The target was a DUF3168 domain-containing protein, and the binder was a 69-residue helical minibinder.

Target sequence: MATKSPQQQIYDAVFSASLNLGFDTYDYLPADSADYPFVFVGEQMNSDRRTKRFLYGEVHQTVHVYAIQRNGEQPQGTNRAAFMGMIDELKVEMRKIKRTDNFKIIEQGINDQILLDTSTSTALLHGVVEVHFLFH

Starting binder sequence: NRRQRLLNKYRPSLQATARRFVEEVDDDDLEAVIESYLREVLADEDDDEDDFYYLKYQFIMFIDQFENQ

Computed backbone of the complex, before any changes:
């Protein structure tokens, strides 16, 4: 049985972290009919290296959070403070990732930003979280 | 940050030791020898497992540098 790549193991760990927080979590961007809020575990940028004895490297994982923005047309939407709380929970949970089945994981930093997405008729809050992991 | 300070403090020792290990330590023993060495390096530090595995990552990078063509 082939061992999953370090990239796949880290992806799965991040996906599980989001699920453990109770968020609707997808490995693809869901259709417009999906319930908000949700998390999309998105792009990876990967670099791995080998020595005679070690596979090691880096994974940059992007995680997206979407919520309907609270406003006059959507009074039941998510306010910015609540949305920032969701992002903070994700960051805390991802910092807890210390290992996968085959690798030790070292979190090196997390960057996040919040964007207002008005490309549809419904205004969305869009969080972009980028996590830098080392593995060996 | 703490990890960078630890790395800066021990970098010359880590580099010299990695060069020696590439030449002297059997491949089958290498990981265990590295871990034993790093536990000794950190013996006087108030460290945690994150510091240990961070330095191991850096040590592996030095191994890679000295092994690679």
């Amino acid at each position: 049985m082939a061992t999953k790549s370090p990239q796949q193991q880290i992806y799965d760990a991040v996906f599980s972290a989001s699920l453990n927080l109770g968020f609707d979590t997808y490995d693809y961007l869901p259709a417009d009919s999906a319930d908000y809020p949700f998390v999309f575990v998105g792009e990876q940028m990967n670099s791995d290296r080998r020595t005679k004895r070690f596979l090691y490297g880096e994974v940059h994982q992007t995680v997206h959070v979407y919520a309907i923005q609270r406003n006059g047309e959507q009074p039941q939407g998510t306010n910015r403070a609540a949305f920032m709380g969701m992002i903070d929970e994700l960051k805390v949970e991802m910092r807890k990732i210390k290992r996968t089945d085959n690798f030790k994981i070292i979190e090196q930093g997390i960057n996040d930003q919040i964007l207002l997405d008005t490309s549809t008729s419904t205004a969305l809050l869009h969080g972009v979280v980028e996590v830098h992991f080392l593995f060996h | 940050n703490r990890r960078q300070r630890l790395l800066n403090k021990y970098r010359p020792s880590l580099q010299a030791t990695a060069r020696r290990f590439v030449e002297e330590v059997d491949d089958d023993d290498l990981e265990a020898v590295i871990e034993s060495y790093l536990r000794e390096v950190l013996a006087d530090e108030d460290d945690d497992e994150d510091d240990f595995y961070y330095l191991k990552y850096q040590f592996i990078m030095f191994i890679d540098q000295f092994e690679n063509q």

The site on the target comprised a loop from T51 to F54, a strand surface including R49, Y56, G57, K104, I106 to Q108 and L134 to H136, and the loop residue K98. The starting binder laid helix 3 across this surface, with helix 2 beside target R53 and F54. All structures and effects on binding were computed, and none was tested by experiment. Each trial was made from and compared with the reference, the best design up to that point.

## Trial 1: position 60

I to M at position 60 gave a predicted loss. Isoleucine had rested against target F54, Y56 and H136, while methionine kept only F54 and H136. Contacts with the target loop also shifted. The flexible, unbranched chain probably fitted this aromatic patch less well.

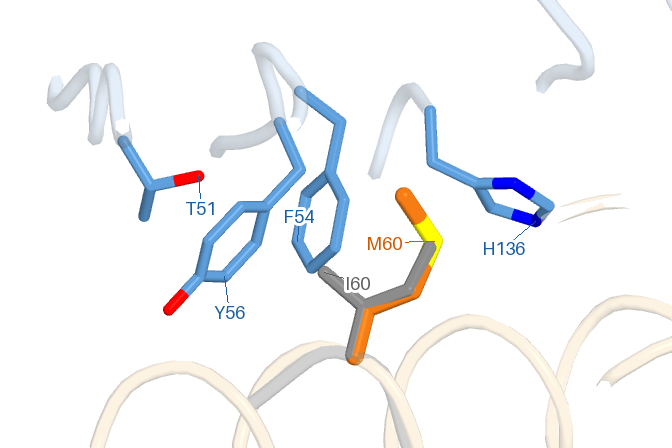
I to M at position 60, with the old side chain in gray, the new one in orange and target T51, F54, Y56 and H136 in blue. Throughout, dashed lines are the polar contacts of just the one model drawn; some don't hold up in repeat predictions, and the text doesn't count them.

## Trial 2: position 64

With D to N at position 64, predicted affinity fell. Asparagine preserved the packing against target T51 and Y56 and the hydrogen bond to Y56, but lost the salt bridge to target R49. No other contact changed, which suggested that the charge pair mattered.

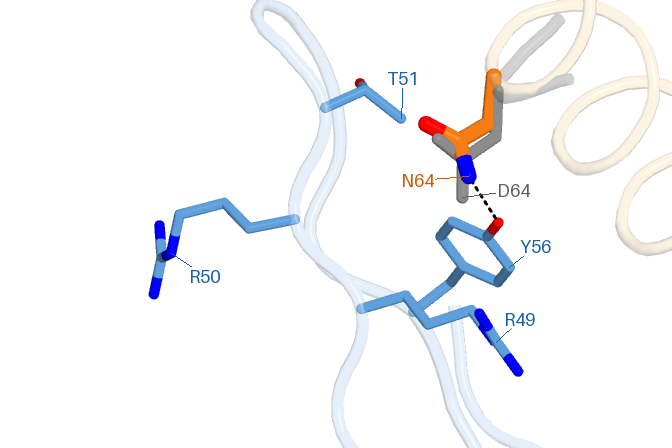
D to N at position 64, beside target R49, T51 and Y56.

## Trial 3: position 64

D to Y at position 64 was predicted to be neutral, and was not kept. Tyrosine gave up both the salt bridge and the hydrogen bond, but lay against target R49 and R50 as well as T51 and Y56. Broader packing may have offset the missing polar interactions.

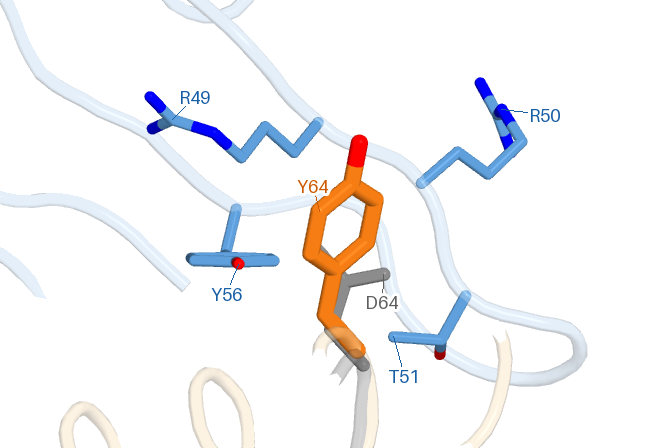
D to Y at position 64, with target R49, R50, T51 and Y56.

## Trial 4: position 53

Computed binding went down with Y to L at position 53. Leucine still touched target K104 and I106, and its backbone still hydrogen-bonded to target H136, but tyrosine's packing against that histidine was gone. This may explain the loss, although binder D50 and Y54 also lost some packing.

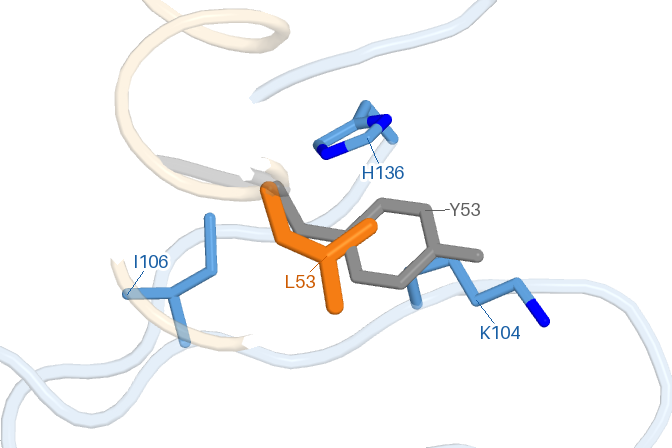
Y to L at position 53, near target K104, I106 and H136.

## Trial 5: positions 34, 56 and 61

I to F at position 34, K to A at position 56 and M to L at position 61 were together predicted to be deleterious. Positions 34 and 61 kept their target partners, F54 and Y56 respectively, while alanine hardly reached target H136, where lysine had packed. Contacts around target R53 and F54 also rearranged, and no single edit could be blamed.

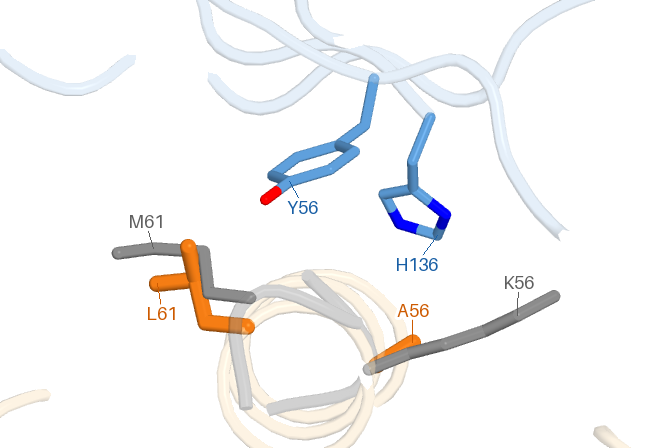
M to L at position 61 and K to A at position 56, with target Y56 and H136.

## Trial 6: position 53

Y to Q at position 53 gave a predicted gain and became part of the reference. Glutamine retained the contacts with target K104 and I106 and the backbone hydrogen bond to target H136, and replaced ring packing on that histidine with a further hydrogen bond. Since leucine offered neither, side-chain engagement of H136 seemed to matter. Binder D27 and E67 also gained salt bridges to target R53.

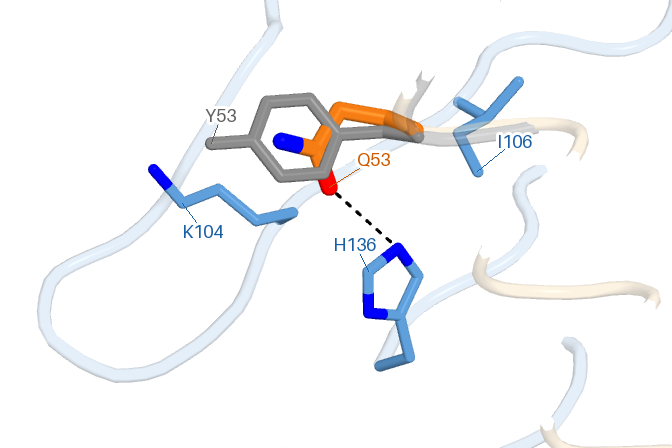
Y to Q at position 53, near target K104, I106 and H136.

## Trial 7: positions 27, 54 and 57

After D to Q at position 27, Y to S at position 54 and Y to T at position 57, predicted affinity was lower. Position 27 traded its salt bridge with target R53 for contact with K52. The tyrosines had covered target Y56, G57, Q108 and L134 to H136, whereas their small replacements only grazed the strands. Lost aromatic coverage was a plausible cause, though the edits were not separated.

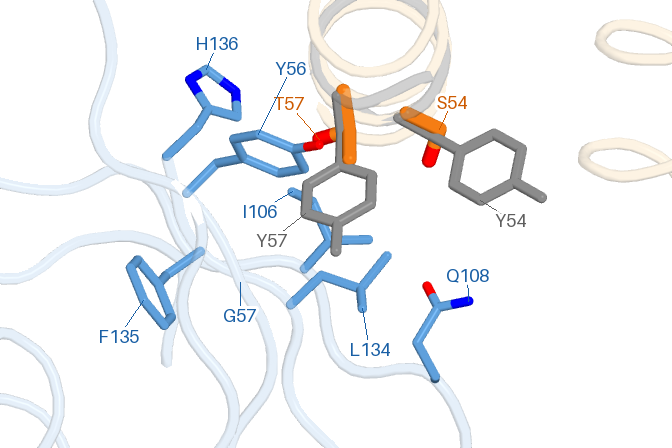
Y to T at position 57 and Y to S at position 54, with target Y56, G57, Q108, L134 and H136.

## Trial 8: position 57

Y to F at position 57 left computed binding about unchanged, and the reference kept tyrosine. Phenylalanine covered the same target residues, Y56, G57 and L134 to H136, without the hydrogen bond to the G57 backbone. The hydroxyl therefore appeared to add little.

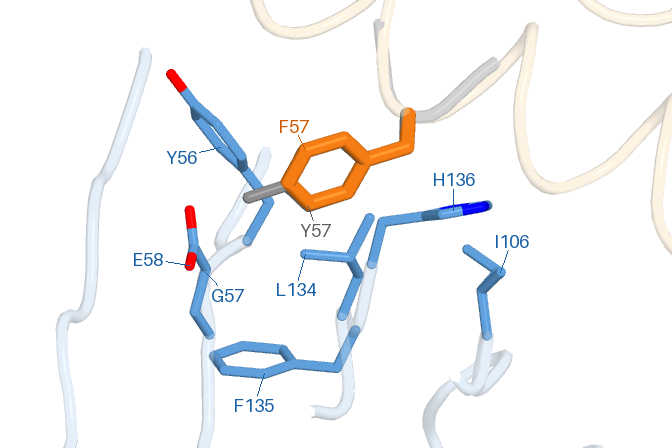
Y to F at position 57, over target Y56, G57, L134, F135 and H136.

## Trial 9: position 64

D to R at position 64 was predicted to be deleterious. Arginine touched target R49, T51 and Y56, but lost the hydrogen bond to Y56 and put a positive charge beside R49 in place of the salt bridge. Repulsion may explain why extra packing did not compensate as it seemed to for tyrosine.

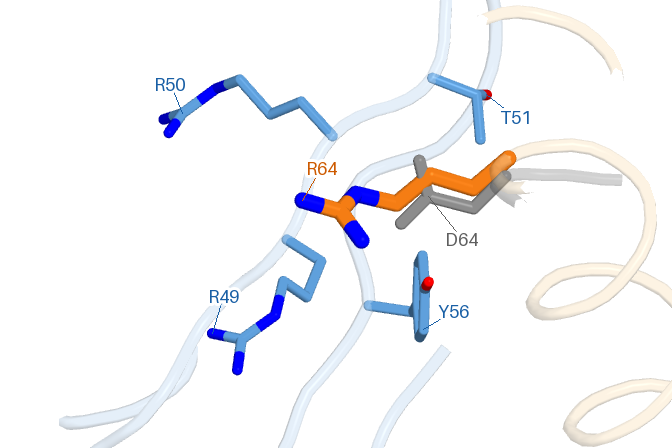
D to R at position 64, beside target R49, T51 and Y56.

## Trial 10: position 60

I to E at position 60 produced a large predicted loss. Glutamate stayed against target F54 and formed a hydrogen bond to target H136, but no longer packed with Y56 or H136. Moving a carboxylate out of water and among these rings probably cost more than the new bond returned.

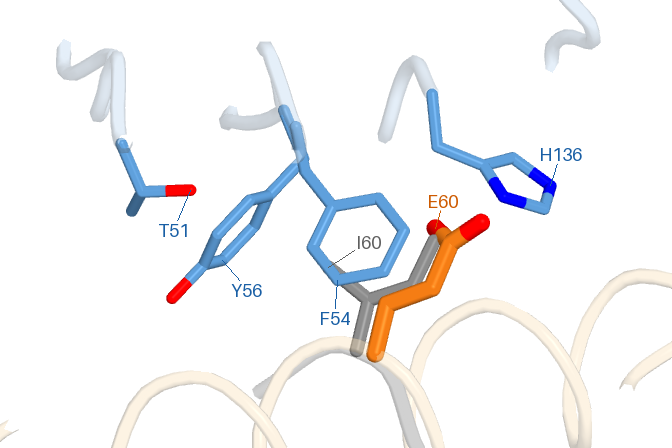
I to E at position 60, among target F54, Y56 and H136.

## Trial 11: positions 31, 56 and 67

With E to M at position 31, K to Q at position 56 and E to M at position 67, predicted affinity fell sharply. Positions 31 and 56 still met target F54 and H136 respectively. Binder M67 lay against target R53 and F54, lacking glutamate's salt bridge to R53 and hydrogen bond to the target K52 backbone. Removing two acids beside a basic loop may have been costly, but their individual effects were unresolved.

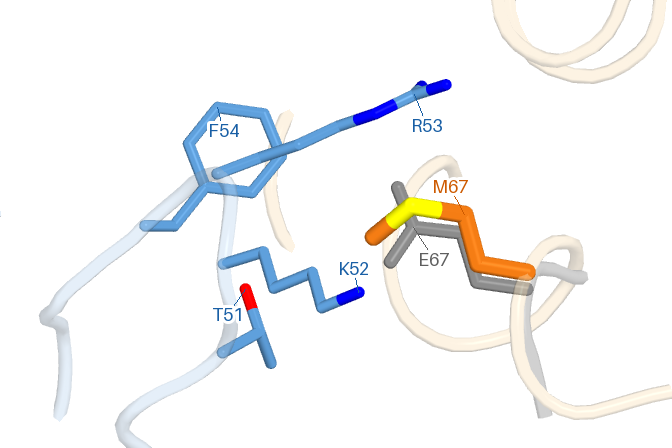
E to M at position 67, at the target loop from T51 to F54.

## Trial 12: positions 7, 27 and 61

L to F at position 7, D to P at position 27 and M to K at position 61 were jointly predicted to be beneficial, and all were carried forward. Position 7 had no lasting target contact before or after, and position 61 remained against target Y56. Proline only brushed target R53, which lost its salt bridges to binder positions 27 and 67. Binder I63 and E67 gained contact with target T51, but the contacts did not clearly explain the gain.

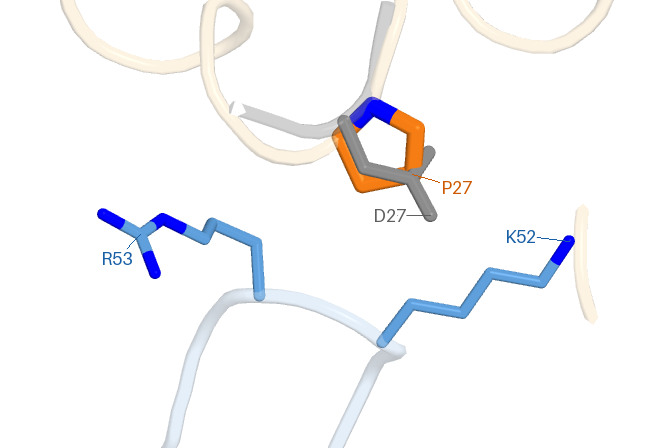
D to P at position 27, near target K52 and R53.

## Trial 13: position 30

After L to Q at position 30, predicted affinity rose, and this design became the reference. Leucine had packed against target F54, while glutamine scarcely met R53 or F54. Elsewhere, binder R3 regained a hydrogen bond to target Q108 and binder P27 reached target K52, so the benefit may have been indirect.

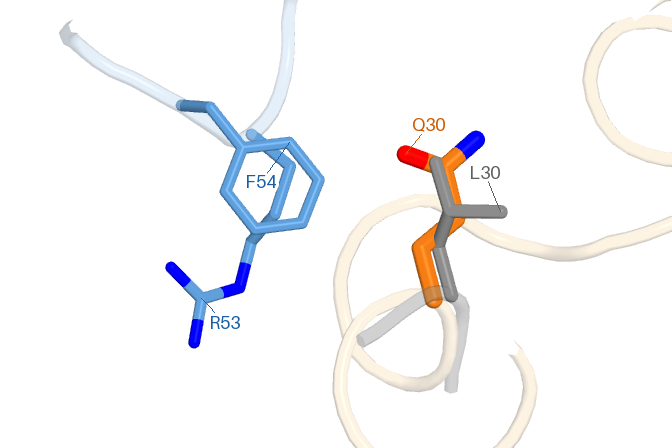
L to Q at position 30, near target R53 and F54.

## Trial 14: positions 50, 60 and 63

Combining D to Q at position 50, I to V at position 60 and I to G at position 63 gave a large predicted loss. The edits respectively removed a salt bridge to target K98, packing with target H136 and contact with target T51. Binder E67 also lost its hold on the loop. Glycine may additionally have destabilized helix 3.

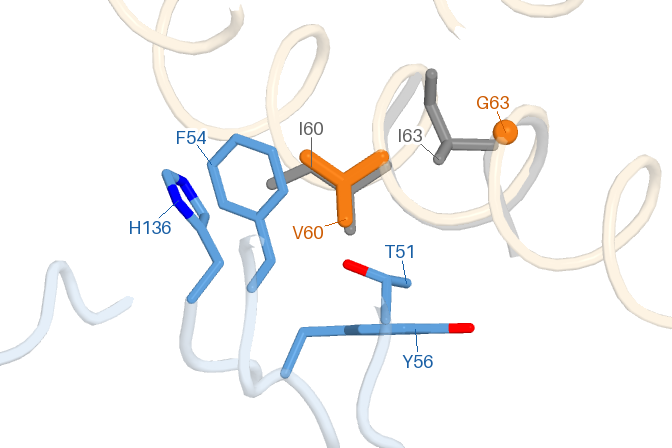
I to V at position 60 and I to G at position 63, with target T51, F54, Y56 and H136.

## Trial 15: positions 3, 56 and 64

With R to K at position 3, K to N at position 56 and D to Y at position 64, computed binding went down steeply. Binder K3 touched target I106 but lacked arginine's hydrogen bonds to target Q108 and the E107 backbone. Position 56 stayed against target H136, and position 64 again exchanged polar bonds for packing. That exchange had been neutral in an earlier reference, which pointed toward the other edits or the combination.

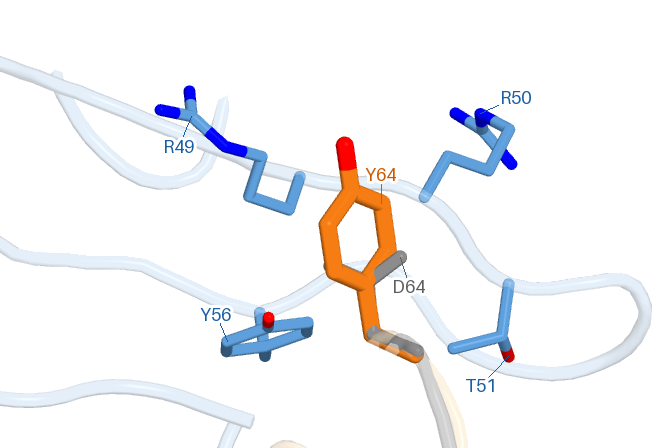
D to Y at position 64, with target R49, R50, T51 and Y56.

## Trial 16: position 53

Q to Y at position 53 restored the starting residue, and predicted affinity was lower. Tyrosine recovered its packing against target H136 but lost glutamine's side-chain hydrogen bond to it, while contacts at the target loop shifted. This supported a preference for glutamine in a second background.

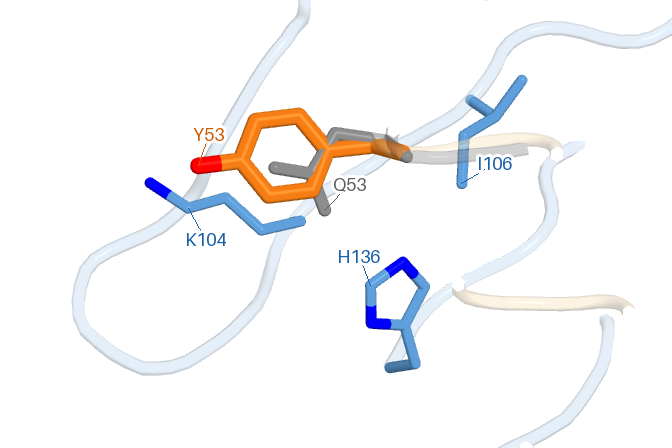
Q to Y at position 53, near target K104, I106 and H136.

## Trial 17: position 60

I to V at position 60, made alone, gave a predicted loss. Valine, one carbon smaller, kept target F54 and Y56 but no longer reached H136, and loop contacts shifted too. The loss was milder than in trial 14, suggesting that the accompanying edits there had added to the cost.

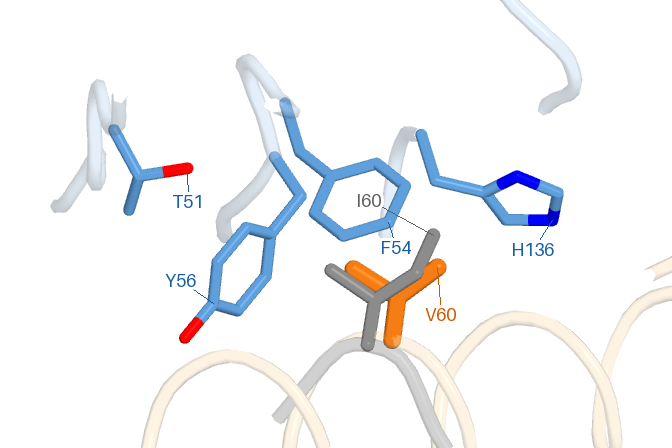
I to V at position 60, among target F54, Y56 and H136.

## The best design

The reference from trial 13 was the best overall, with much higher predicted affinity than the start and a confidently modeled interface. It carried L to F at position 7, D to P at position 27, L to Q at position 30, Y to Q at position 53 and M to K at position 61.

Final binder sequence: NRRQRLFNKYRPSLQATARRFVEEVDPDDQEAVIESYLREVLADEDDDEDDFQYLKYQFIKFIDQFENQ

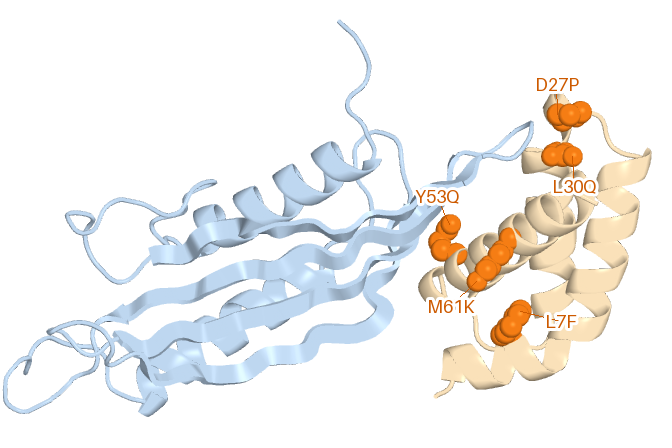
The final complex, with the target in pale blue, the binder in pale orange and side chains that differ from the start as orange spheres.

## What the target wanted from a binder

The predictions favored an interface carried by helix 3. At position 60 they preferred isoleucine, the only residue tried that packed against target F54, Y56 and H136 together. Position 53 did best with glutamine, hydrogen-bonded to target H136. Position 57 accepted either tyrosine or phenylalanine over the strands, and position 64 suited aspartate opposite target R49, with tyrosine tolerated as a single edit. On helix 2, glutamine was favored over leucine at position 30.

Evidence from combined edits was less direct. It supported keeping binder R3, Y54, K56 and I63, along with the acids E31, D50 and E67 near the target's basic residues. The edits at positions 7, 27 and 61 were favored only as a set.

The predictions argued against methionine, valine and especially glutamate at position 60, leucine at 53, and asparagine or arginine at 64. More tentatively, they disfavored shrinking the aromatic side chains at 54 and 57 or stripping acids from beside the target's basic loop.